# A nanobody against a Cetobacterium nucleotidyltransferase domain protein

The target is a nucleotidyltransferase domain-containing protein from Cetobacterium, and the sequence used may represent just one of its domains.

Target sequence: MLTREELLKSLKDNKEKLEMLGAFKIGIFGSYAKGTATEDSDIDILLELNPEGDIYGNYCNVKYFLEELYNKKVDLLTTSHFRRNYKTELAKKHNEIIQKKIMASVIYI

The site is helical, with target K17, M20 and L21 on one stretch and G57, C60, N61, Y64, F65, E68 and L69 on another. The binder is a 125-residue nanobody.

Starting nanobody: QVQLQESGGGLVQPGGSLRLSCAASGLTLELYTMGWFRQAPGKEREFVAMIKSLTGKTDYADSVKGRFTISRDNGKNTVYLQMDSLKPEDTAVYYCAASRYYYRYPLRPGNVDSWGQGTQVTVSS

Predicted starting complex, target first:
């Protein structure tokens, strides 16, 4: 089974490749970051993409590269998600709570 | 700037072999899907072979499976196409292709970012 430490080492070993695919910054969160992942756990990735160039293509490249590398579903959350303009104060507050939770557990490589 | 330079084409008899080379500059092979296409006179450019340079995973058109082998040398930044058991229907201009999209799907002309200028392969008695 893939461990937190193995995942972090592998991401660090591939950091230059990920940067060439358009990643400015990459970290893990969720069960892998907390050390509670099981064999059925998806890999949760926080990704900051280079805003210059083909953002959608770069998102797809990073996602498919990581899924092929680990043979597991990868859930990519981009940091642009936190910068959305929300129409209600409830939606805005919900986003802030989610962002705070993720940032408290994220481990950057 | 990405540049792809093919070489190794020529005239060969049926059953013969050729090895095409594609030297790349302005890219790092590991981050690309590299491939070969070919275009016979009066026909559309068609897929021949591809390699996902990071993993070495390959795919081939049905018409060339078992006869052609794509490979790469990351140290020389070069992709090769070994063509064995050549047939007259393999006659075409062969193009090297590079795509920065890392997908499971075969290369298609619409997702190729850079093309070489082509090298002629002619198979005739």
């Amino acid at each position: 089974m893939l461990t937190r430490e193995e995942l972090l080492k592998s991401l660090k070993d591939n950091k230059e490749k990920l940067e060439m695919l358009g990643a400015f910054k990459i970290g893990i969160f969720g069960s892998y970051a907390k050390g509670t992942a099981t064999e059925d756990s998806d890999i949760d990735i926080l990704l900051e993409l280079n805003p210059e160039g083909d953002i959608y293509g770069n998102y797809c490249n990073v996602k498919y590269f990581l899924e092929e590398l680990y043979n597991k579903k990868v859930d990519l959350l981009t940091t642009s998600h936190f910068r959305r303009n929300y129409k209600t104060e409830l939606a805005k507050k919900h986003n802030e709570i989610i962002q705070k939770k993720i940032m408290a557990s994220v481990i950057y490589i | 700037q990405v540049q792809l330079q093919e070489s190794g084409g020529g005239l060969v008899q049926p059953g013969g072999s050729l090895r095409l080379s594609c030297a790349a500059s302005g890219l790092t092979l590991e981050l690309y899907t590299m491939g070969w296409f070919r275009q016979a006179p009066g026909k559309e450019r068609e897929f021949v072979a591809m390699i996902k340079s990071l993993t070495g995973k390959t795919d081939y058109a049905d018409s060339v499976k078992g006869r052609f082998t794509i490979s790469r040398d990351n140290g020389k930044n070069t992709v090769y196409l070994q063509m064995d058991s050549l047939k007259p229907e393999d006659t075409a201009v062969y193009y090297c292709a590079a795509s920065r999209y890392y997908y499971r799907y075969p290369l298609r002309p619409g997702n190729v970012d850079s093309w070489g200028q082509g090298t002629q392969v002619t198979v005739s008695s």

All structures here are models, and every effect on binding is computed from them, not measured. Numbering runs sequentially along each chain, without an antibody scheme. Mutations are always in the nanobody, and each variant is compared with the parent sequence, the best design up to that point.

## The three loops across the helices

The first variant combines L31->F in CDR1 with L54->D and T55->G in CDR2. Binder L31 rests on target M20, L54 lies against target K17 and F65, and T55 grazes target E68. Predicted affinity falls, and the model cannot place the nanobody reliably. One possible cost is putting a charged aspartate where leucine covered an aromatic ring.

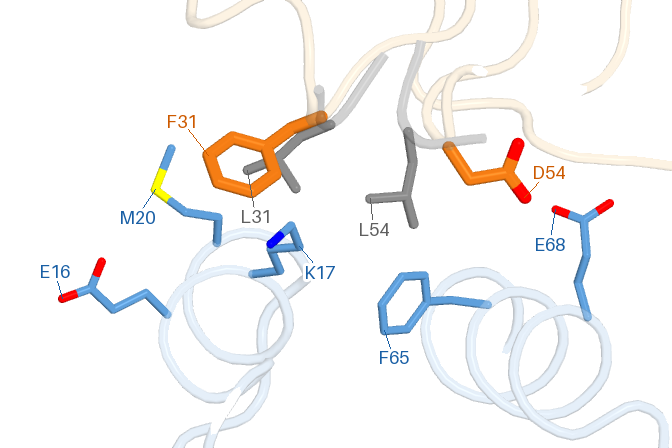
L31->F and L54->D, laid onto the parent's pose near target K17, M20, F65 and E68, with old side chains gray, new ones orange and target residues blue. Each close-up shows one of several predicted models, with close polar atoms joined by dashes; the discussion ignores those that don't recur across predictions.

Next, L31->N accompanies Y102->H and Y103->K in CDR3. Besides the L31 contact with target M20, these positions supply Y102 packing on target N61, Y64 and F65, and Y103 on target C60 and Y64. Predicted affinity drops, again without a dependable pose. All three replacements are more polar, which probably suits this largely nonpolar surface poorly.

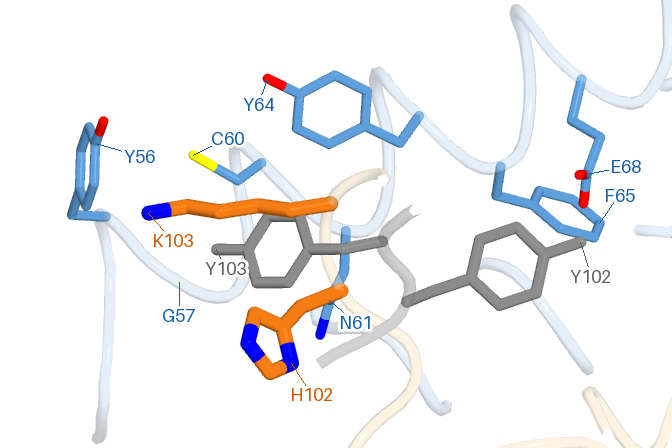
Y102->H and Y103->K, laid onto the parent's pose beside target C60, N61, Y64 and F65.

Another variant carries L31->V, L54->P and K57->R. The leucines sit on target M20 and on target K17 and F65 respectively, while binder K57 hardly reaches target E68. Predicted affinity rises, and this becomes the parent sequence.

V31 now nestles against target K17, M20 and L21, and P54 against target F65, E68 and L69. R57 forms a salt bridge with target E68 as binder K52 loses its own. Binder T28 also reaches target M20, and binder E30 pairs with target K17. Compact side chains may let the loops settle closer, though no single mutation can take the credit.

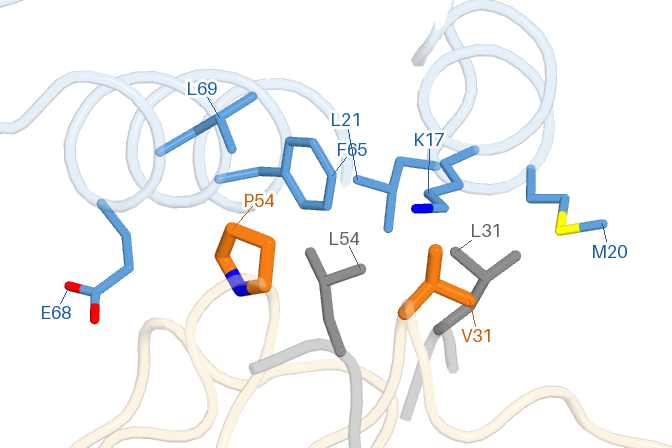
L54->P and L31->V with target K17, M20, L21, F65, E68 and L69.

E30->Q and V31->W alter both the salt bridge to target K17 and the valine set among target K17, M20 and L21. Predicted affinity falls sharply, and no reliable pose emerges. Glutamine gives up the charge, and tryptophan may be too bulky for the space valine fills.

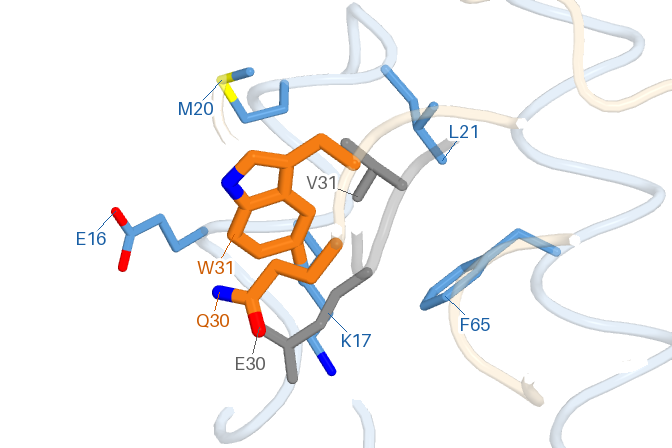
V31->W and E30->Q near target K17, M20 and L21.

## CDR3 and the flanking contacts

Y102->L is paired with R108->P. Binder Y102 packs against target L21, N61, Y64 and F65 and hydrogen-bonds to the backbone of N61 and F65, whereas R108 has no lasting contact. Predicted affinity climbs substantially, so both mutations are carried forward.

L102 keeps the same packing partners and has a hydrogen bond from its own backbone to target N61. Binder Y101 loses its packing on target D54 and G57. Leucine may fit between the helices better than tyrosine, but P108, although it makes no steady contact, could also help by stiffening the loop.

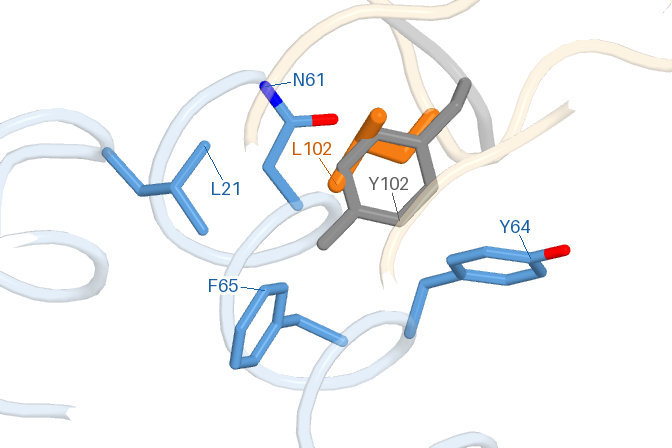
Y102->L among target L21, N61, Y64 and F65.

V31->M, L102->M and Y103->K change the valine on target K17, M20 and L21, the newly installed leucine, and the tyrosine lying across target G57, C60, N61 and Y64. There is a large fall in predicted affinity, with no trustworthy pose. Methionine remains hydrophobic but is longer and more flexible, and lysine replaces a flat ring with a charged chain. Any of these could disturb the fit.

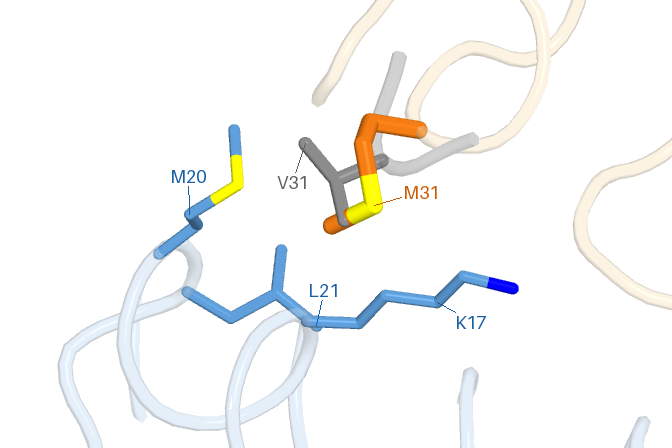
V31->M beside target K17, M20 and L21.

In CDR2, K52->R and T55->L replace a lysine that skims target Y64 and a threonine resting on target E68. Predicted affinity holds steady, and the parent sequence stays. R52 packs on target Y64 and hydrogen-bonds to it, while L55 still touches E68. The extra contact brings no net benefit, perhaps because polar groups here are equally well served by water.

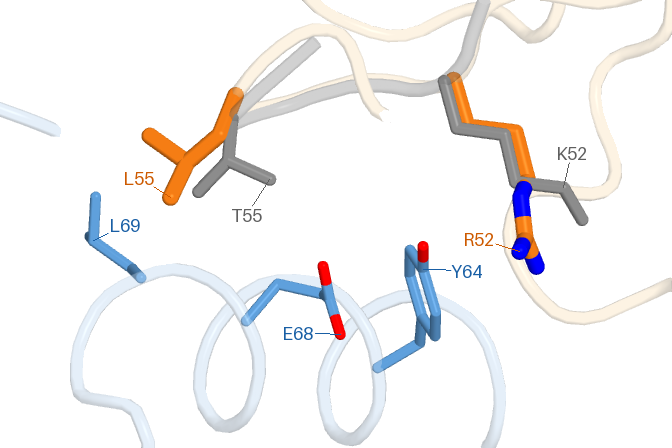
T55->L and K52->R near target Y64, E68 and L69.

V31->F, T55->R and Y101->H span all three loops. Binder V31 sits on target K17, M20 and L21, T55 on target E68, and Y101 only brushes target D54 and N61. Predicted affinity declines steeply, and the pose becomes uncertain. Crowding at position 31 is a plausible cause, since the earlier variants with a ring there also lost ground.

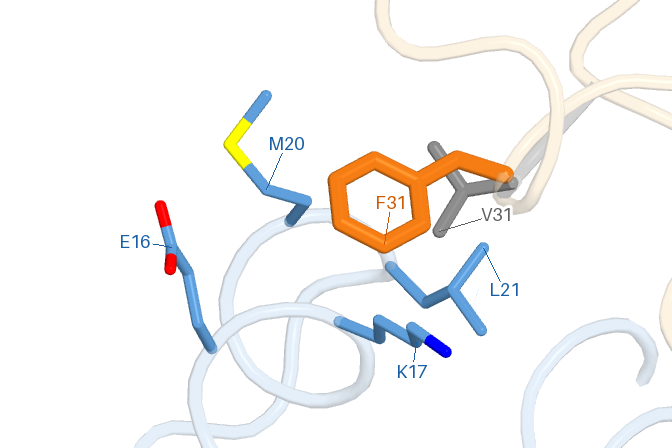
V31->F near target K17, M20 and L21.

## The surface around target N61 and Y64

L102->M and Y103->D replace the adjacent binder residues that together cover target L21, G57, C60, N61, Y64 and F65. Predicted affinity is much lower, and the model finds no convincing pose. Aspartate is short and costly to strip of water, making it an unlikely substitute for the ring, though methionine may contribute to the loss.

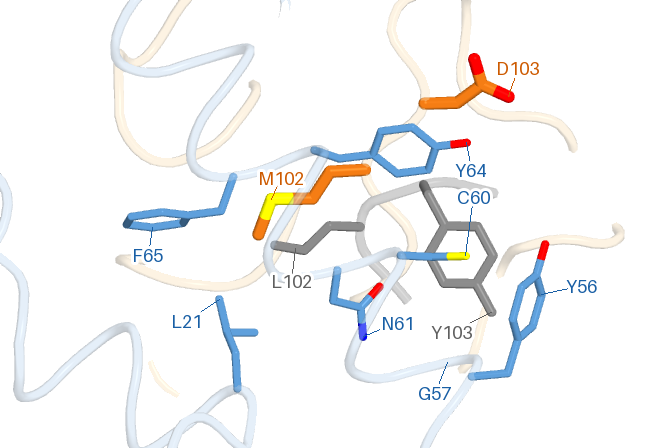
L102->M and Y103->D with target L21, G57, C60, N61, Y64 and F65.

The following variant makes S53->N, R100->K and Y103->H. Binder S53 barely meets target Y64, R100 bonds to target N61 through its backbone, and Y103 covers the patch around target C60. Predicted affinity falls a long way, leaving the placement unresolved. Lysine could in principle keep a backbone bond, so suspicion leans toward histidine, a smaller and more polar ring than tyrosine.

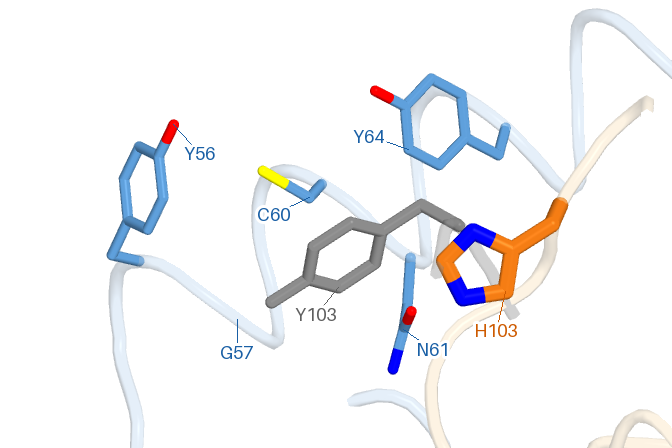
Y103->H near target G57, C60, N61 and Y64.

L102->V and Y103->N shorten both the leucine that reaches target L21 and F65 and the tyrosine over target G57 and C60. Predicted affinity again drops heavily, without a reliable pose. The smaller pair probably leaves too much of this surface uncovered.

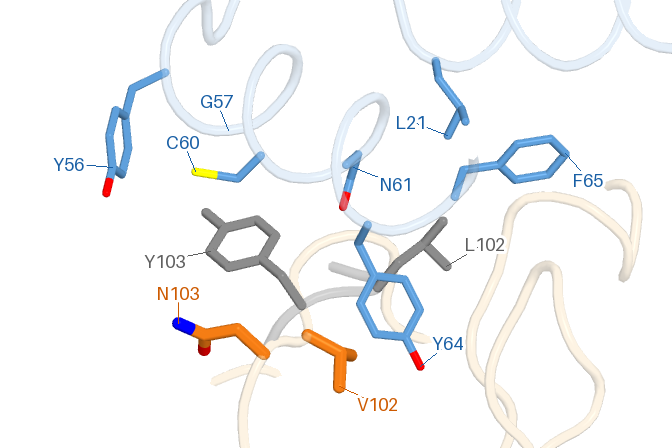
Y103->N and L102->V, laid onto the parent's pose near target L21, C60, N61, Y64 and F65.

S53->A, Y101->V and Y105->D involve residues with little direct contact. Binder S53 grazes target Y64, Y101 grazes target D54 and N61, and Y105 has no steady partner. Predicted affinity rises, making this the new parent sequence.

A53 and V101 remain marginal contacts, D105 stays clear of the target, and binder K52 now packs on target Y64. These small shifts do not readily explain the gain, which may come from loop shape.

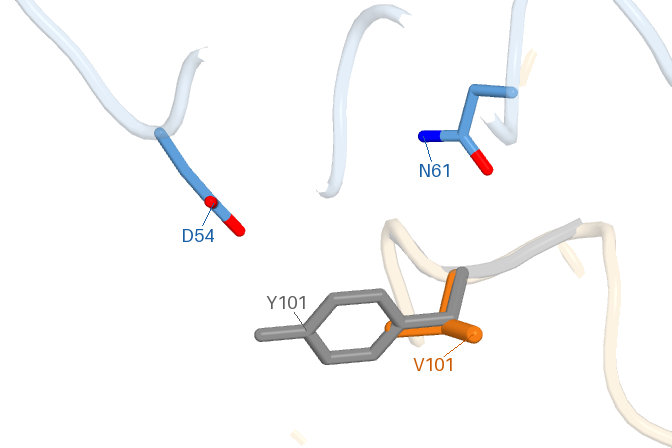
Y101->V near target D54 and N61.

V101->N and Y103->N put amides in place of the valine skimming target N61 and the tyrosine on target G57, C60, N61 and Y64. Predicted affinity falls markedly. N101 touches the target only lightly, and N103 retains just Y64. Binder R100 loses its backbone bond to target N61 and takes up packing on target L21, which L102 gives up. Binder K52 shifts from target Y64 to E68. This rearrangement suggests that the tyrosine helps position the loop as well as covering its own patch.

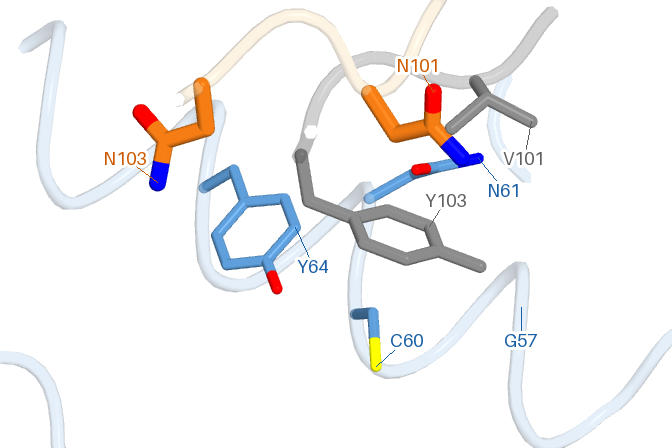
Y103->N and V101->N with target G57, C60, N61 and Y64.

## The rim at target K17 and E68

E30->A and T55->I replace the glutamate paired with target K17 and the threonine that, in this parent, hydrogen-bonds to target E68. Predicted affinity is essentially unchanged, and neither mutation is kept. A30 still packs on target K17, while I55 lightly touches target E68 and L69. Both polar interactions appear dispensable, which points to tryptophan as the likelier problem in the earlier E30->Q, V31->W variant.

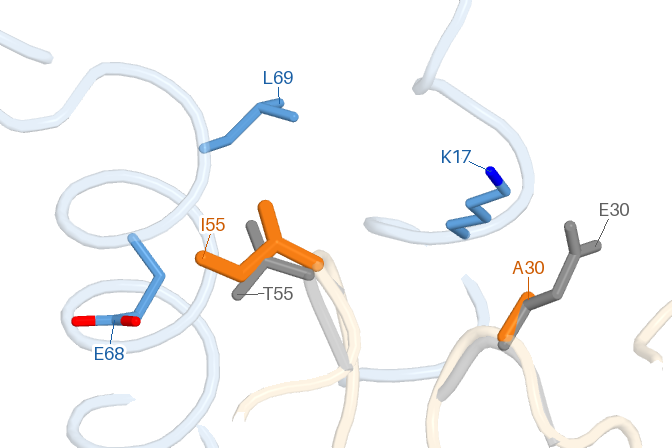
E30->A and T55->I near target K17, E68 and L69.

T55->L, V101->Y and P106->G change that same threonine on target E68, the valine grazing target N61, and a proline with no steady contact. Predicted affinity stays about level, so the parent sequence remains. L55 packs on target E68 without the hydrogen bond, binder R57 adds packing there, and Y101 brushes target D54 and N61. Restoring the tyrosine at no net cost suggests that V101 was not the main source of the earlier gain.

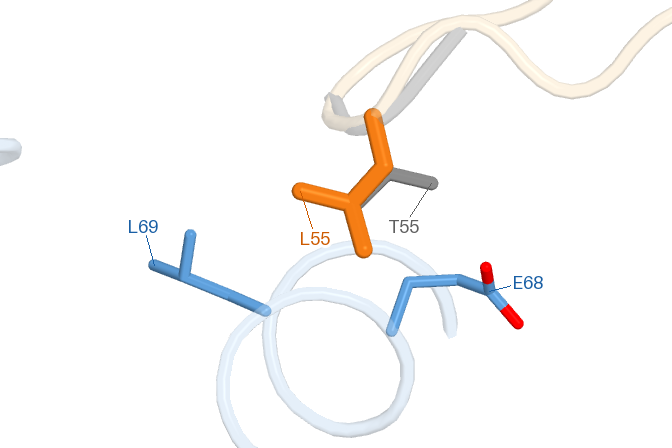
T55->L beside target E68 and L69.

## Target E68 and the hydrophobic center

V31->L, A53->S and R57->K each restore a starting residue. In the parent, V31 contacts target K17, M20 and L21, A53 skims target Y64, and R57 forms the salt bridge with target E68. Predicted affinity falls considerably. Yet L31 keeps the same partners, S53 still skims Y64, and K57 maintains the bridge, with only binder T28 losing its hold on target M20. The contacts explain little of so large a loss, although the longer leucine may push CDR1 outward.

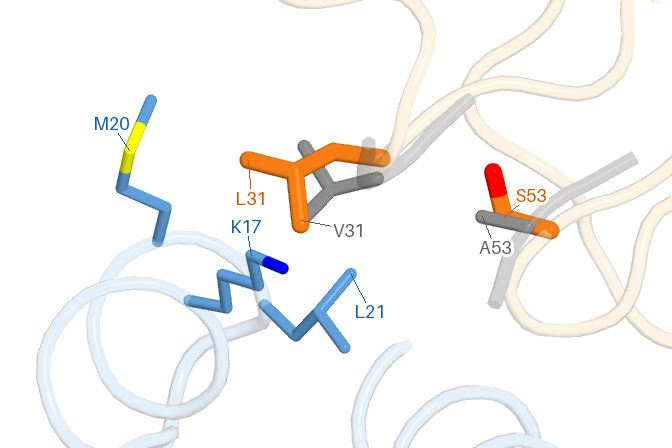
V31->L and A53->S, with target K17, M20 and L21 drawn.

P54->F, R57->Y and L102->F introduce rings in place of the proline on target F65, E68 and L69, the arginine paired with target E68, and the leucine between target L21 and Y64. Predicted affinity plunges, and no pose is dependable. The variant both removes a charge and adds bulk at closely packed positions, and either could be responsible.

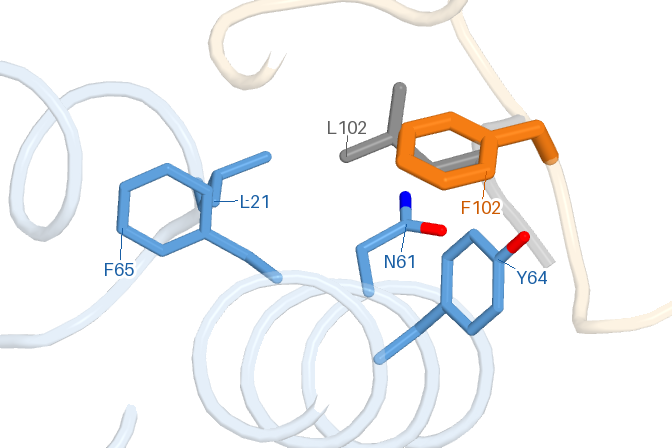
L102->F among target L21, N61, Y64 and F65.

R57->H with L102->F changes the same salt-bridging arginine and central leucine while leaving binder P54 alone. Predicted affinity is again far lower, with the placement uncertain, so a large loss does not require changing the proline. Histidine is short and mostly neutral, a poor partner for target E68. Phenylalanine may fit less well than leucine, although tyrosine at this position did allow a pose earlier.

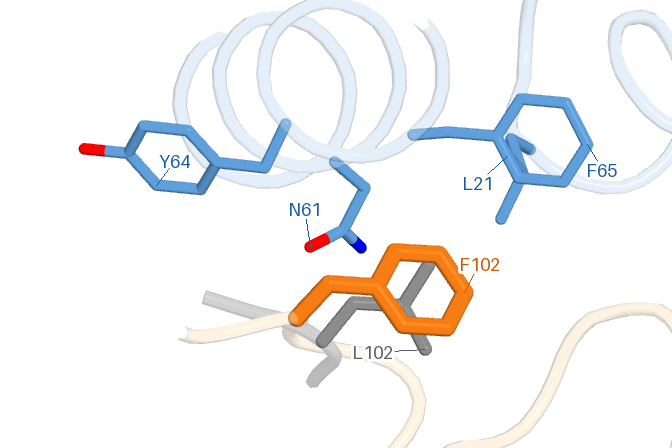
L102->F near target L21, N61, Y64 and F65.

V31->I, R57->Q and L102->I modify the valine on target K17, M20 and L21, the arginine on target E68, and the leucine on target L21, N61, Y64 and F65. Predicted affinity shows a large decline.

I31 keeps the valine's partners, but I102 no longer reaches target L21. Q57 hydrogen-bonds to target Y64 instead of pairing with E68, binder K52 also bonds to Y64, and binder T55 loses its bond to E68. The lost charge pair and isoleucine's different branching are both plausible causes.

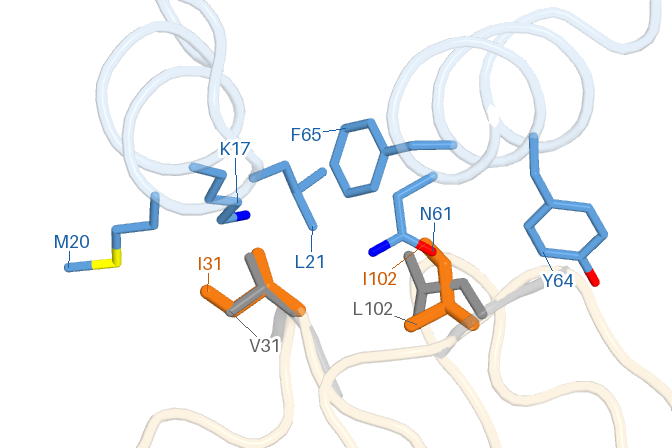
L102->I and V31->I with target K17, M20, L21, N61, Y64 and F65.

## The complete interface

The best design carries L31->V, S53->A, L54->P, K57->R, Y101->V, Y102->L, Y105->D and R108->P. Its predicted affinity is far above that of the starting nanobody, and its interface is modelled with confidence.

Final nanobody: QVQLQESGGGLVQPGGSLRLSCAASGLTLEVYTMGWFRQAPGKEREFVAMIKAPTGRTDYADSVKGRFTISRDNGKNTVYLQMDSLKPEDTAVYYCAASRVLYRDPLPPGNVDSWGQGTQVTVSS

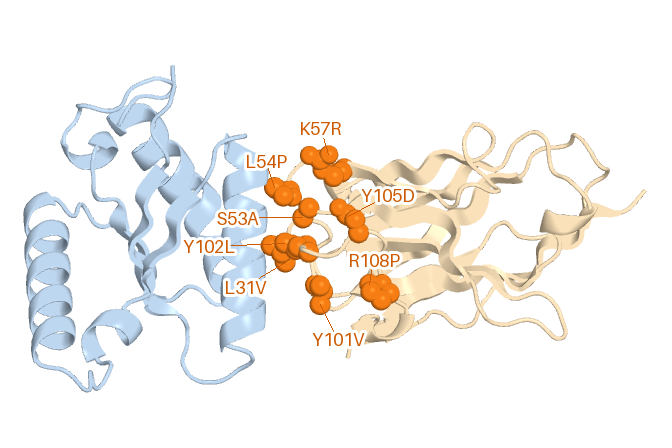
The final complex, with the target pale blue, the binder pale orange, and side chains that differ from the start as orange spheres.

The predictions favor closely fitted nonpolar side chains at the center. On the binder, that means a small valine at 31 against target K17, M20 and L21, a compact proline at 54 against target F65, E68 and L69, and leucine at 102 spanning target L21, N61, Y64 and F65. They also favor tyrosine at 103 over target G57, C60, N61 and Y64, arginine at 57 paired with target E68, and a CDR3 shape that lets the backbone at 100 and 102 bond to target N61.

Binder positions 30, 52, 55 and 101 tolerate some change, and extra polar contacts at the rim bring no evident predicted gain. The substitutions to avoid are larger residues at 31, small polar or charged residues at 103, loss of the positive charge at 57, and even similar hydrophobic replacements for L102. Because every variant changes several residues, these preferences rest on recurring patterns and not on isolated effects.